Researcher: The target is a DNA-binding GntR family transcriptional regulator from Micromonosporaceae, possibly just one domain: MSTAQPSFRRIVNEITEKIKTGELAPGTKLPSTSQLAAMYEVSTGTVYRALSLLHDRDLIIGQPGRGTYVADPADK

The starting binder is a nanobody, numbered sequentially rather than by an antibody scheme: QLQLVESGGGLVQAGGSMRLSCAASGTISELVMGWHRQAPGKQRELVASILLGLTSVDDSVKGRFTISRDNTKNTVYLQMNSLKVEDTAVYYCAAADLRRTRFAYWGQGTQVTVSS

Predicted structure:
């Protein structure tokens, strides 16, 4: 039986790692909130919490109406 | 109407390896694909998922299982290494279409039995 961890924390950790390794390059569009919810089997609210934390860490940026993108360090 | 067919299951000794395949009847390149399993007496659980280049695996199998896909063959794979008796389950391939937040298409399942 798997050990329960906060699902938002797994989302945050996995996306952070992929950004740091370059697997998700700066400027890459992330999957939608709905796609991430399906991928992790969580509510869209949980996805929103995870994305908010990634945003607070300057790892992603949101563009209203266009989605969420990996932050580009050159823009800072 | 997407159809999913799993293959590659069977009997394997603990410590062994096995690769499951899931053949899709249509294009899967933009779908969330996942592998779930259901052990006897347990609820079905998500084991691994993939969308584009992003993958996720359950903590219980991290480091042992790898999900991948071949979009030219419309096939998803689950590579299972260092198998344990507790990995014994029916494994299901599943897909979520673009507008869904949950898996909606399911295969019939393939049995994996890990003996000590």
């Amino acid at each position: 039986m798997s050990t329960a961890q906060p699902s938002f924390r797994r989302i945050v950790n996995e996306i952070t790692e992929k950004i740091k390794t370059g697997e998700l390059a700066p400027g890459t569009k992330l999957p939608s909130t709905s796609q991430l919810a399906a991928m992790y089997e969580v509510s869209t609210g949980t996805v929103y919490r995870a994305l908010s934390l990634l945003h607070d860490r300057d790892l992603i940026i949101g563009q209203p109406g266009r989605g969420t993108y990996v932050a580009d360090p050159a823009d800072k | 109407q997407l159809q999913l067919v799993e293959s590659g299951g069977g009997l394997v000794q603990a410590g062994g390896s096995m690769r499951l395949s899931c053949a899709a009847s249509g294009t899967i390149s933009e779908l969330v694909m996942g592998w779930h399993r259901q052990a006897p007496g347990k609820q079905r659980e998500l084991v691994a998922s993939i969308l584009l280049g992003l993958t996720s695996v359950d903590d219980s199998v991290k480091g042992r299982f790898t999900i991948s896909r071949d979009n030219t063959k419309n096939t998803v794979y689950l590579q299972m290494n260092s198998l344990k008796v507790e990995d014994t389950a029916v494994y299901y391939c599943a897909a979520a279409d673009l507008r869904r937040t949950r898996f909606a298409y399911w295969g019939q399942g393939t049995q994996v039995t890990v003996s000590s």

Where is the site?

Modeller: It is mostly helical, including target Arg10, Glu14, Ile15, Lys18 and the stretch from Ser34 to Tyr40, with Leu24, Pro31 and Glu41 in loops. All structures and outcomes here are computed predictions, and real binding may differ.

Researcher: Binder Ser49, in CDR2, touches target Met39 and hydrogen-bonds to its backbone. What does Ser49Ile do?

Modeller: Predicted binding is much weaker, with no reliable placement on the target. Isoleucine lacks the hydroxyl and may crowd this spot.

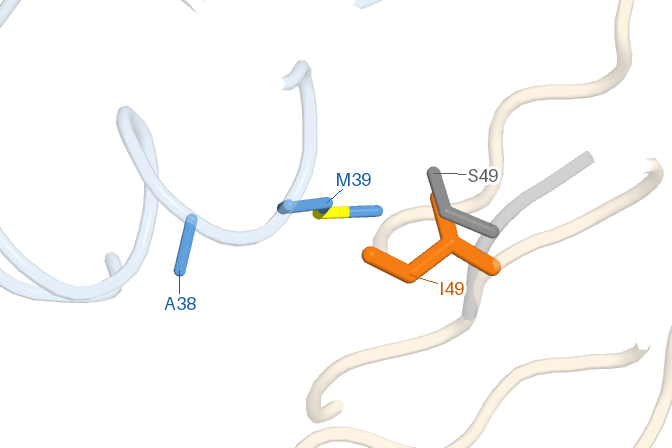
Ser49Ile, with the old side chain gray, the new one orange, and target Ala38 and Met39 blue. Throughout, dashed lines are the polar contacts of just the one model drawn; a bond that most other predictions lack is treated as absent in the text.

Researcher: Binder Leu54 touches target Lys18, Pro31 and Met39. Thr101, in CDR3, meets target Ser34 and Ala37 and bonds backbone to backbone with Ala38. What about Leu54Tyr/Thr101Gly?

Modeller: The modelled interface improves, making this the working design, on which variants build until one beats it. Tyr54 adds target Leu24, Leu36 and Tyr40, hydrogen-bonding to the last, while Gly101 makes little contact. The ring plausibly fills a hydrophobic patch, though the two replacements aren't separated.

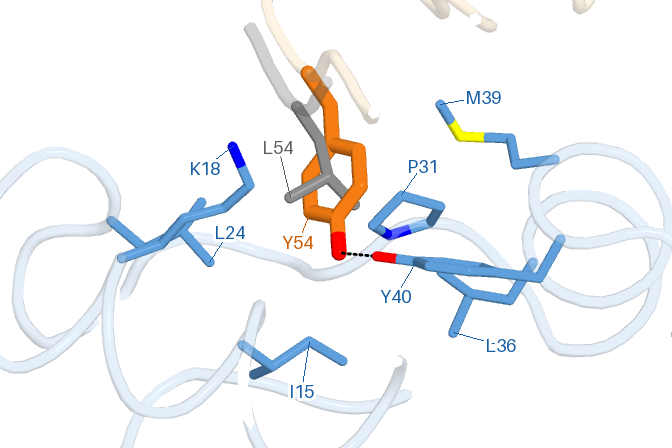
Leu54Tyr among target Lys18, Leu24, Pro31, Leu36, Met39 and Tyr40.

Researcher: And Tyr54Leu/Ala96Tyr, exchanging that ring and an alanine that grazes target Ala38?

Modeller: It comes out far behind in the prediction. Tyr96 rests against Ala38, but Leu54 lacks target Lys18, Leu36 and Tyr40, and binder His36 loses target Glu41. Those losses probably outweigh the gain.

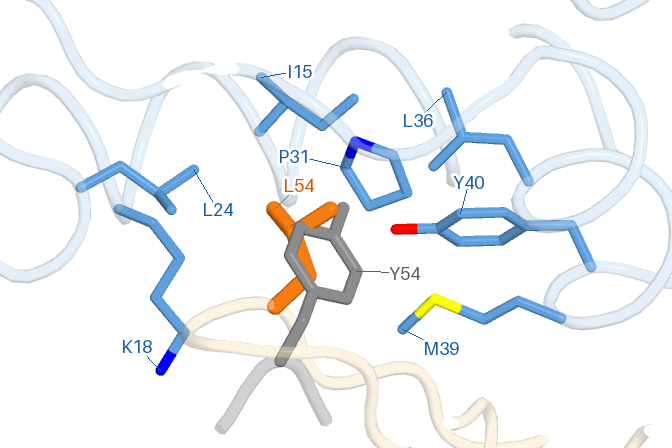
Tyr54Leu with target Ile15, Leu24, Pro31, Met39 and Tyr40.

Researcher: Binder Val32, in CDR1, lies against target Gln35, Ala38 and Met39. How does Val32Leu fare?

Modeller: It is a far poorer predicted binder, without a dependable docking position. The longer side chain may not fit alongside its present neighbours.

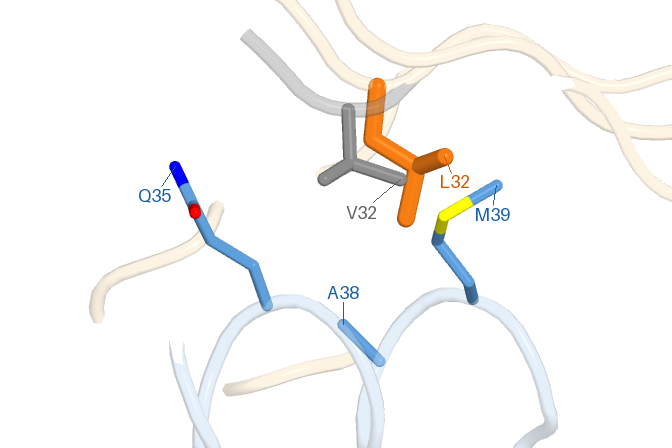
Val32Leu beside target Gln35, Ala38 and Met39.

Researcher: What about Ser49Val, at the serine bonded to target Met39?

Modeller: Predicted binding is weaker. Valine touches Met39 without the hydrogen bond, and other binder residues lose packing with target Ala38, Tyr40 and Glu41, suggesting a disturbed fit.

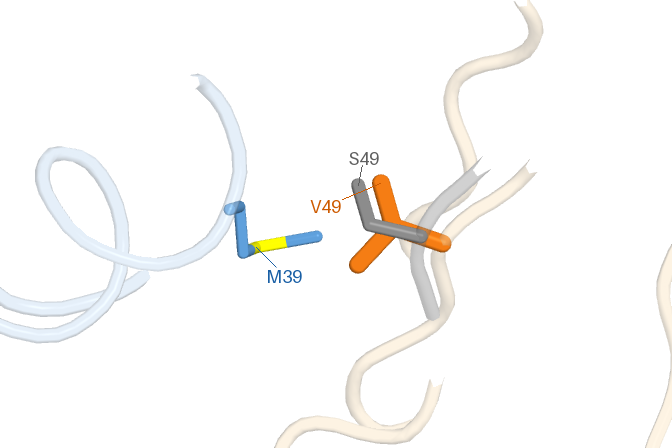
Ser49Val next to target Met39.

Researcher: Val32Ile/Tyr54Leu changes two residues touching target Met39. What happens?

Modeller: The modelled interface deteriorates. Ile32 loses target Ala38, and Leu54 gives up target Leu24, Leu36 and Tyr40. Either replacement could contribute through reduced packing.

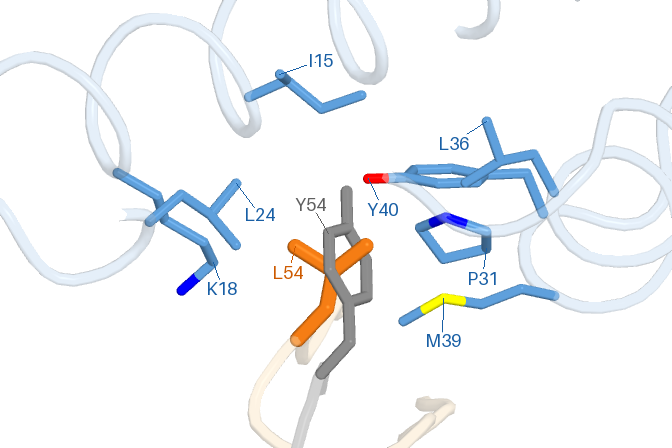
Tyr54Leu amid target Leu24, Leu36, Met39 and Tyr40.

Researcher: Binder Gly101 only brushes target Ser34, Ala37 and Ala38. And with Gly101Met?

Modeller: It is predicted to bind much worse, and no convincing complex forms. A long, greasy side chain may be unsuitable beside the polar Ser34.

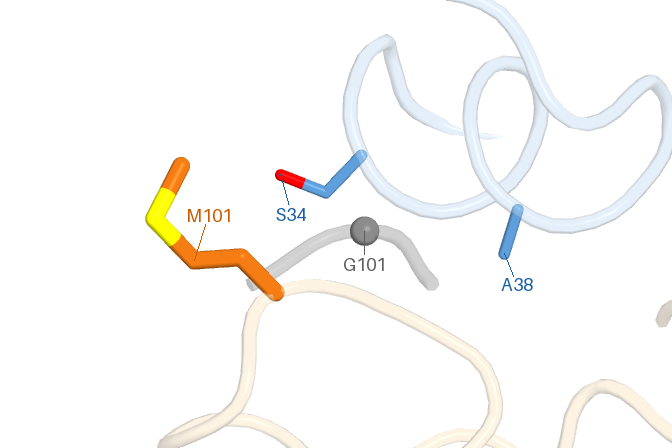
Gly101Met, overlaid on the earlier design's pose, near target Ser34 and Ala38.

Researcher: What about Gly101Asn at that same glycine?

Modeller: That is a better predicted binder and becomes the working design. Asn101 touches target Ser34 and hydrogen-bonds to it, so a short amide seems to suit that hydroxyl.

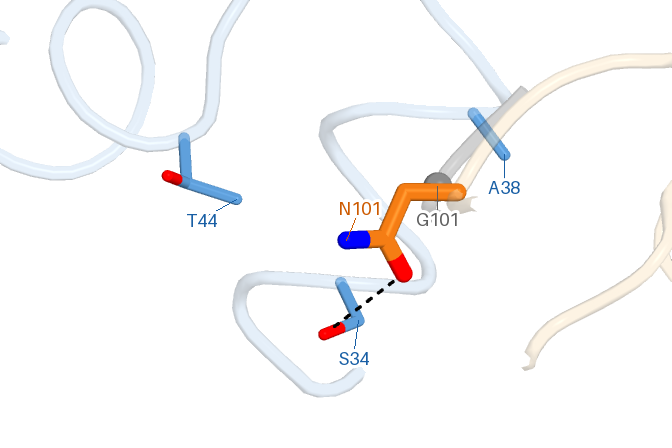
Gly101Asn with target Ser34, Ala38 and Thr44.

Researcher: Consider Ser49Asn/Tyr54Arg/Val57Ile/Leu98Val. The first two positions contact target Met39, Val57 skims target Arg10 and Glu14, and Leu98 meets target Gln35.

Modeller: It falls far behind in the prediction, with no trustworthy arrangement. Losing the aromatic ring is one suspect among four replacements.

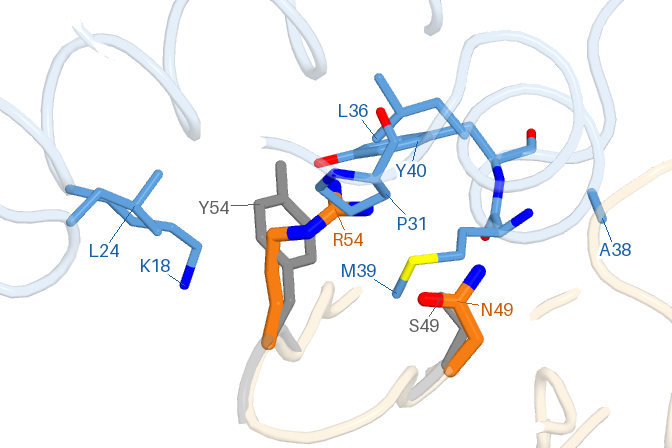
Tyr54Arg and Ser49Asn, overlaid on the earlier pose, near target Lys18, Met39 and Tyr40.

Researcher: Binder Ser56 hydrogen-bonds to target Glu14 and touches Tyr40. What does Ser56Arg do?

Modeller: It is predicted to bind worse. Arginine keeps Tyr40 but loses the hydrogen bond, and binder Asp59 sits near the similarly negative Glu14. Apparently nothing here offsets those costs.

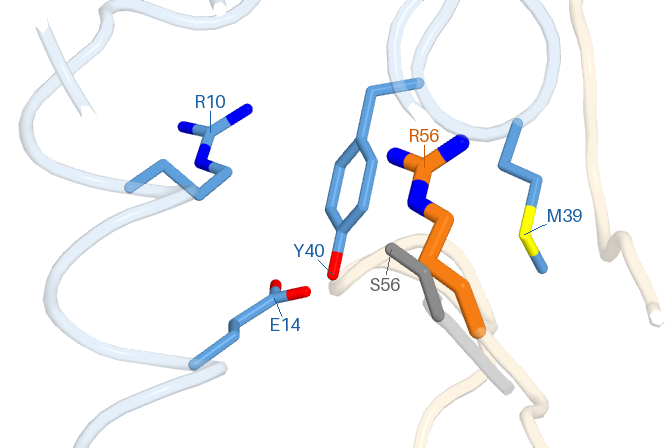
Ser56Arg among target Arg10, Glu14, Met39 and Tyr40.

Researcher: Binder Ile50 hardly reaches target Met39, while Phe103 leans on target Glu41. How about Ile50Asn/Phe103Lys?

Modeller: Predicted binding is far weaker, and the placement is uncertain. Removing two hydrophobic side chains might unsettle the nanobody's own packing.

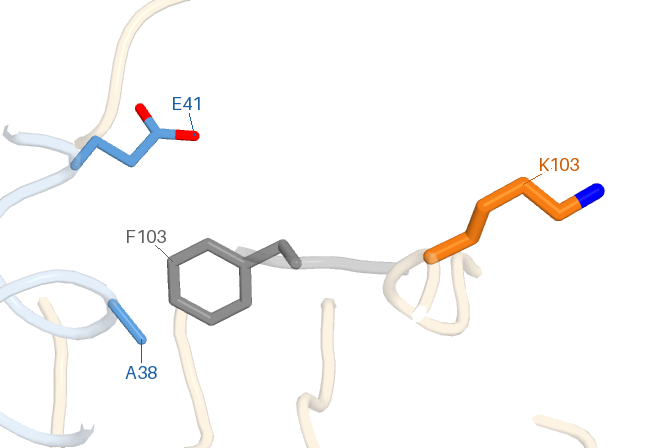
Phe103Lys, overlaid on the earlier pose, beside target Ala38 and Glu41.

Researcher: And Val32Lys/Tyr54Trp/Thr55Trp/Val57Asn? Besides two contacts with target Met39, it involves Thr55, whose backbone bonds to target Lys18, and the lightly engaged Val57.

Modeller: This is a much poorer predicted binder, lacking a credible bound position. Burying a charge or adding two bulky rings could be responsible.

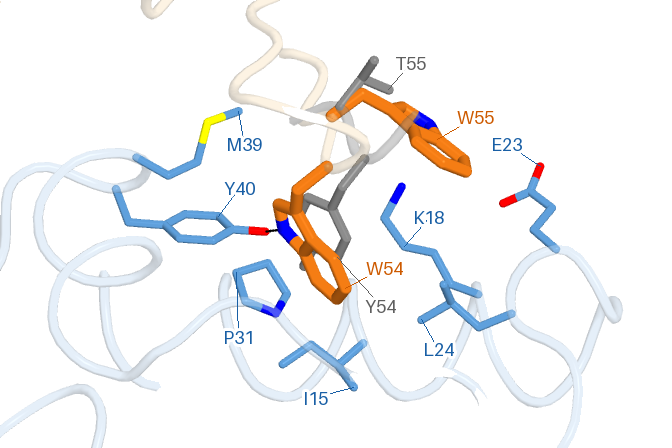
Tyr54Trp and Thr55Trp with target Lys18, Glu23, Leu24 and Tyr40.

Researcher: Tyr54Leu/Ser56Leu/Asp97Ser/Asn101Gly changes the hydrogen-bond partners of target Tyr40, Glu14 and Ser34, plus an aspartate without lasting contact. The result?

Modeller: The modelled interface deteriorates sharply. Leu56 touches target Arg10, Met39 and Tyr40, and Gly101 bonds to target Ala38's backbone. That probably cannot repay the three lost hydrogen bonds and reduced packing at binder position 54.

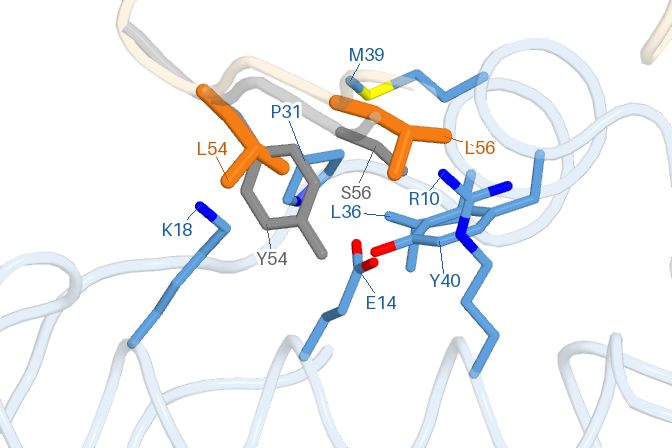
Tyr54Leu and Ser56Leu near target Arg10, Glu14, Met39 and Tyr40.

Researcher: What about Val32Leu/Leu51Val/Ser56Arg/Asn101Gly? Binder Val32 and Leu51 both touch target Gln35 and Met39, and the other two bond to target Glu14 and Ser34.

Modeller: It comes out ahead in the prediction, and all four enter the working design. Leu32 keeps valine's contacts, Val51 releases Gln35, and Arg56 bonds to Met39's backbone, despite lying near the positive target Arg10. Val32Leu and Ser56Arg each hurt alone, so context matters. Perhaps the smaller Val51 makes room, but no variant isolates it.

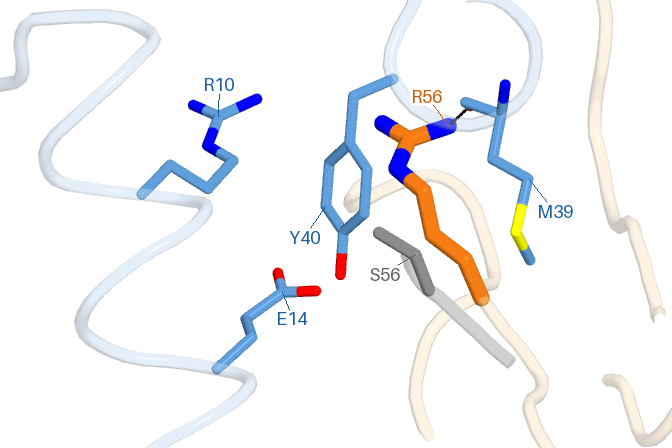
Ser56Arg beside target Arg10, Glu14, Met39 and Tyr40.

Researcher: Binder Leu32 contacts target Gln35, Ala38 and Met39, while Phe103 now just grazes Ala38. What follows from Leu32Val/Phe103Glu?

Modeller: Predicted binding is weaker. Val32 retains only Gln35, and Glu103 finds no stable partner. Leucine's reach may now matter, though the added charge could also cost something.

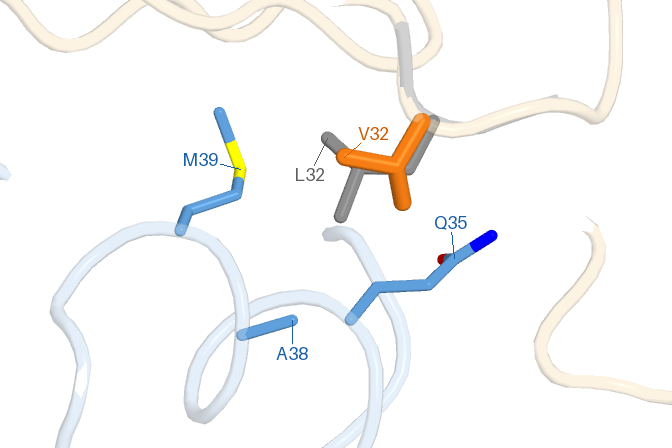
Leu32Val facing target Gln35, Ala38 and Met39.

Researcher: And Thr55Leu, where the binder's backbone bonds to target Lys18?

Modeller: Predicted binding is essentially unchanged, so threonine stays. The bond persists, presumably because it needs no particular side chain.

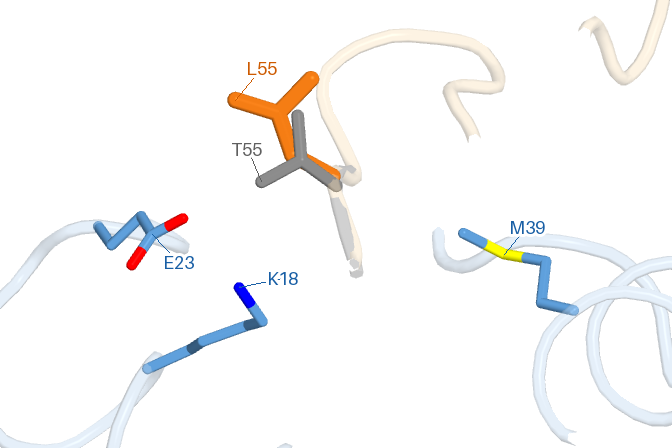
Thr55Leu near target Lys18, Glu23 and Met39.

Researcher: Leu32Ile/Ser49Met/Thr55Trp/Arg56Met alters that threonine and three residues touching target Met39. How does it compare?

Modeller: It is a poorer predicted binder. Trp55 gains a hydrogen bond to target Glu23, but Ile32 loses target Ala38 and Met56 lacks the bond to Met39. The central contacts may count for more.

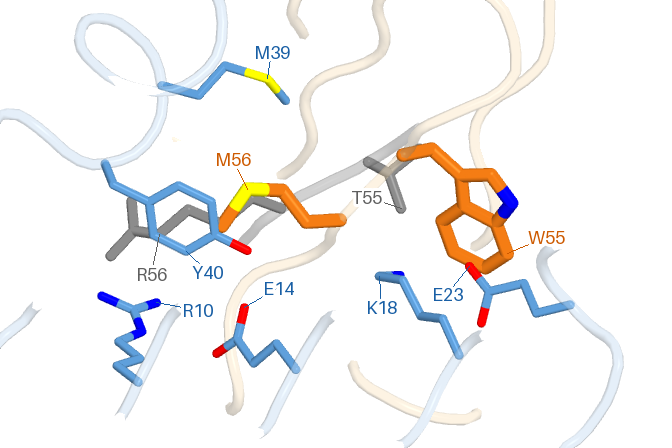
Arg56Met and Thr55Trp with target Lys18, Glu23, Met39 and Tyr40.

Researcher: What of Ile50Phe/Tyr54Asn/Thr55Asn/Arg56Asn, in the CDR2 stretch facing target Lys18, Met39 and Tyr40?

Modeller: It is predicted to bind far worse and cannot be placed reliably. Short asparagines probably cannot cover the surface that tyrosine and arginine do.

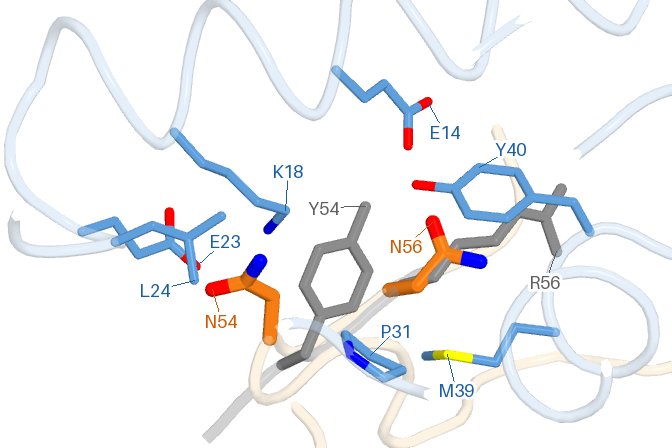
Tyr54Asn and Arg56Asn, overlaid on the earlier pose, near target Lys18, Met39 and Tyr40.

Researcher: Binder Tyr54 spans the hydrophobic patch, and Gly101 skims target Ser34 and Ala38. What does Tyr54Val/Gly101Tyr give?

Modeller: Much weaker predicted binding. Val54 reaches only target Leu24, Pro31 and Met39, and binder Thr55 loses its bond to target Lys18. Tyr101 meets target Ser34 and Gln35, but a ring there seems no substitute.

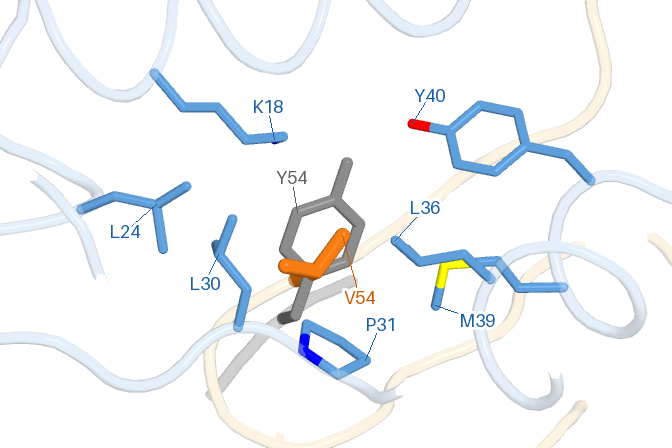
Tyr54Val among target Lys18, Leu24, Pro31, Met39 and Tyr40.

Researcher: Which design is best overall?

Modeller: The one carrying Val32Leu/Leu51Val/Leu54Tyr/Ser56Arg/Thr101Gly relative to the start. Its predicted binding is far stronger than the start's, with moderate confidence in the interface: QLQLVESGGGLVQAGGSMRLSCAASGTISELLMGWHRQAPGKQRELVASIVLGYTRVDDSVKGRFTISRDNTKNTVYLQMNSLKVEDTAVYYCAAADLRRGRFAYWGQGTQVTVSS

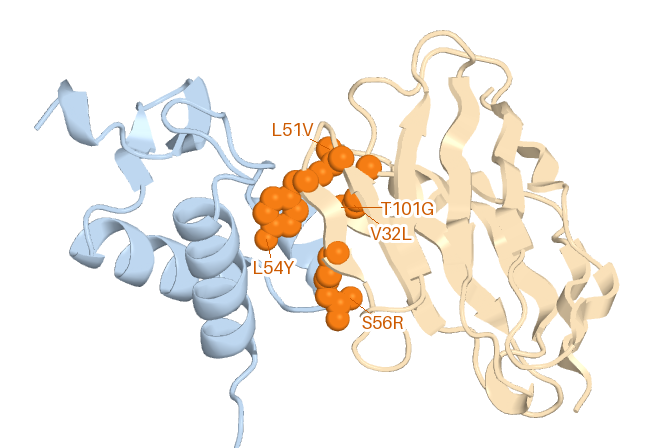
The whole final complex, with the target pale blue, the binder pale orange, and side chains differing from the start as orange spheres.

Researcher: So what does this target want from a binder?

Modeller: The predictions favor hydrophobic packing around target Met39, mostly from CDR2. Binder Tyr54 covers the patch around target Leu24, Pro31 and Leu36 while hydrogen-bonding to Tyr40. Every variant removing it falls behind, although always with other replacements present.

On the binder, they also favor a small serine at 49, and Leu32, Val51, Arg56 and Gly101 as a set. Asparagine suits 101 in an earlier background, and position 55 bonds through its backbone and tolerates leucine. They disfavor branched hydrophobic residues at 49, methionine at 101, and introducing Leu32 or Arg56 alone.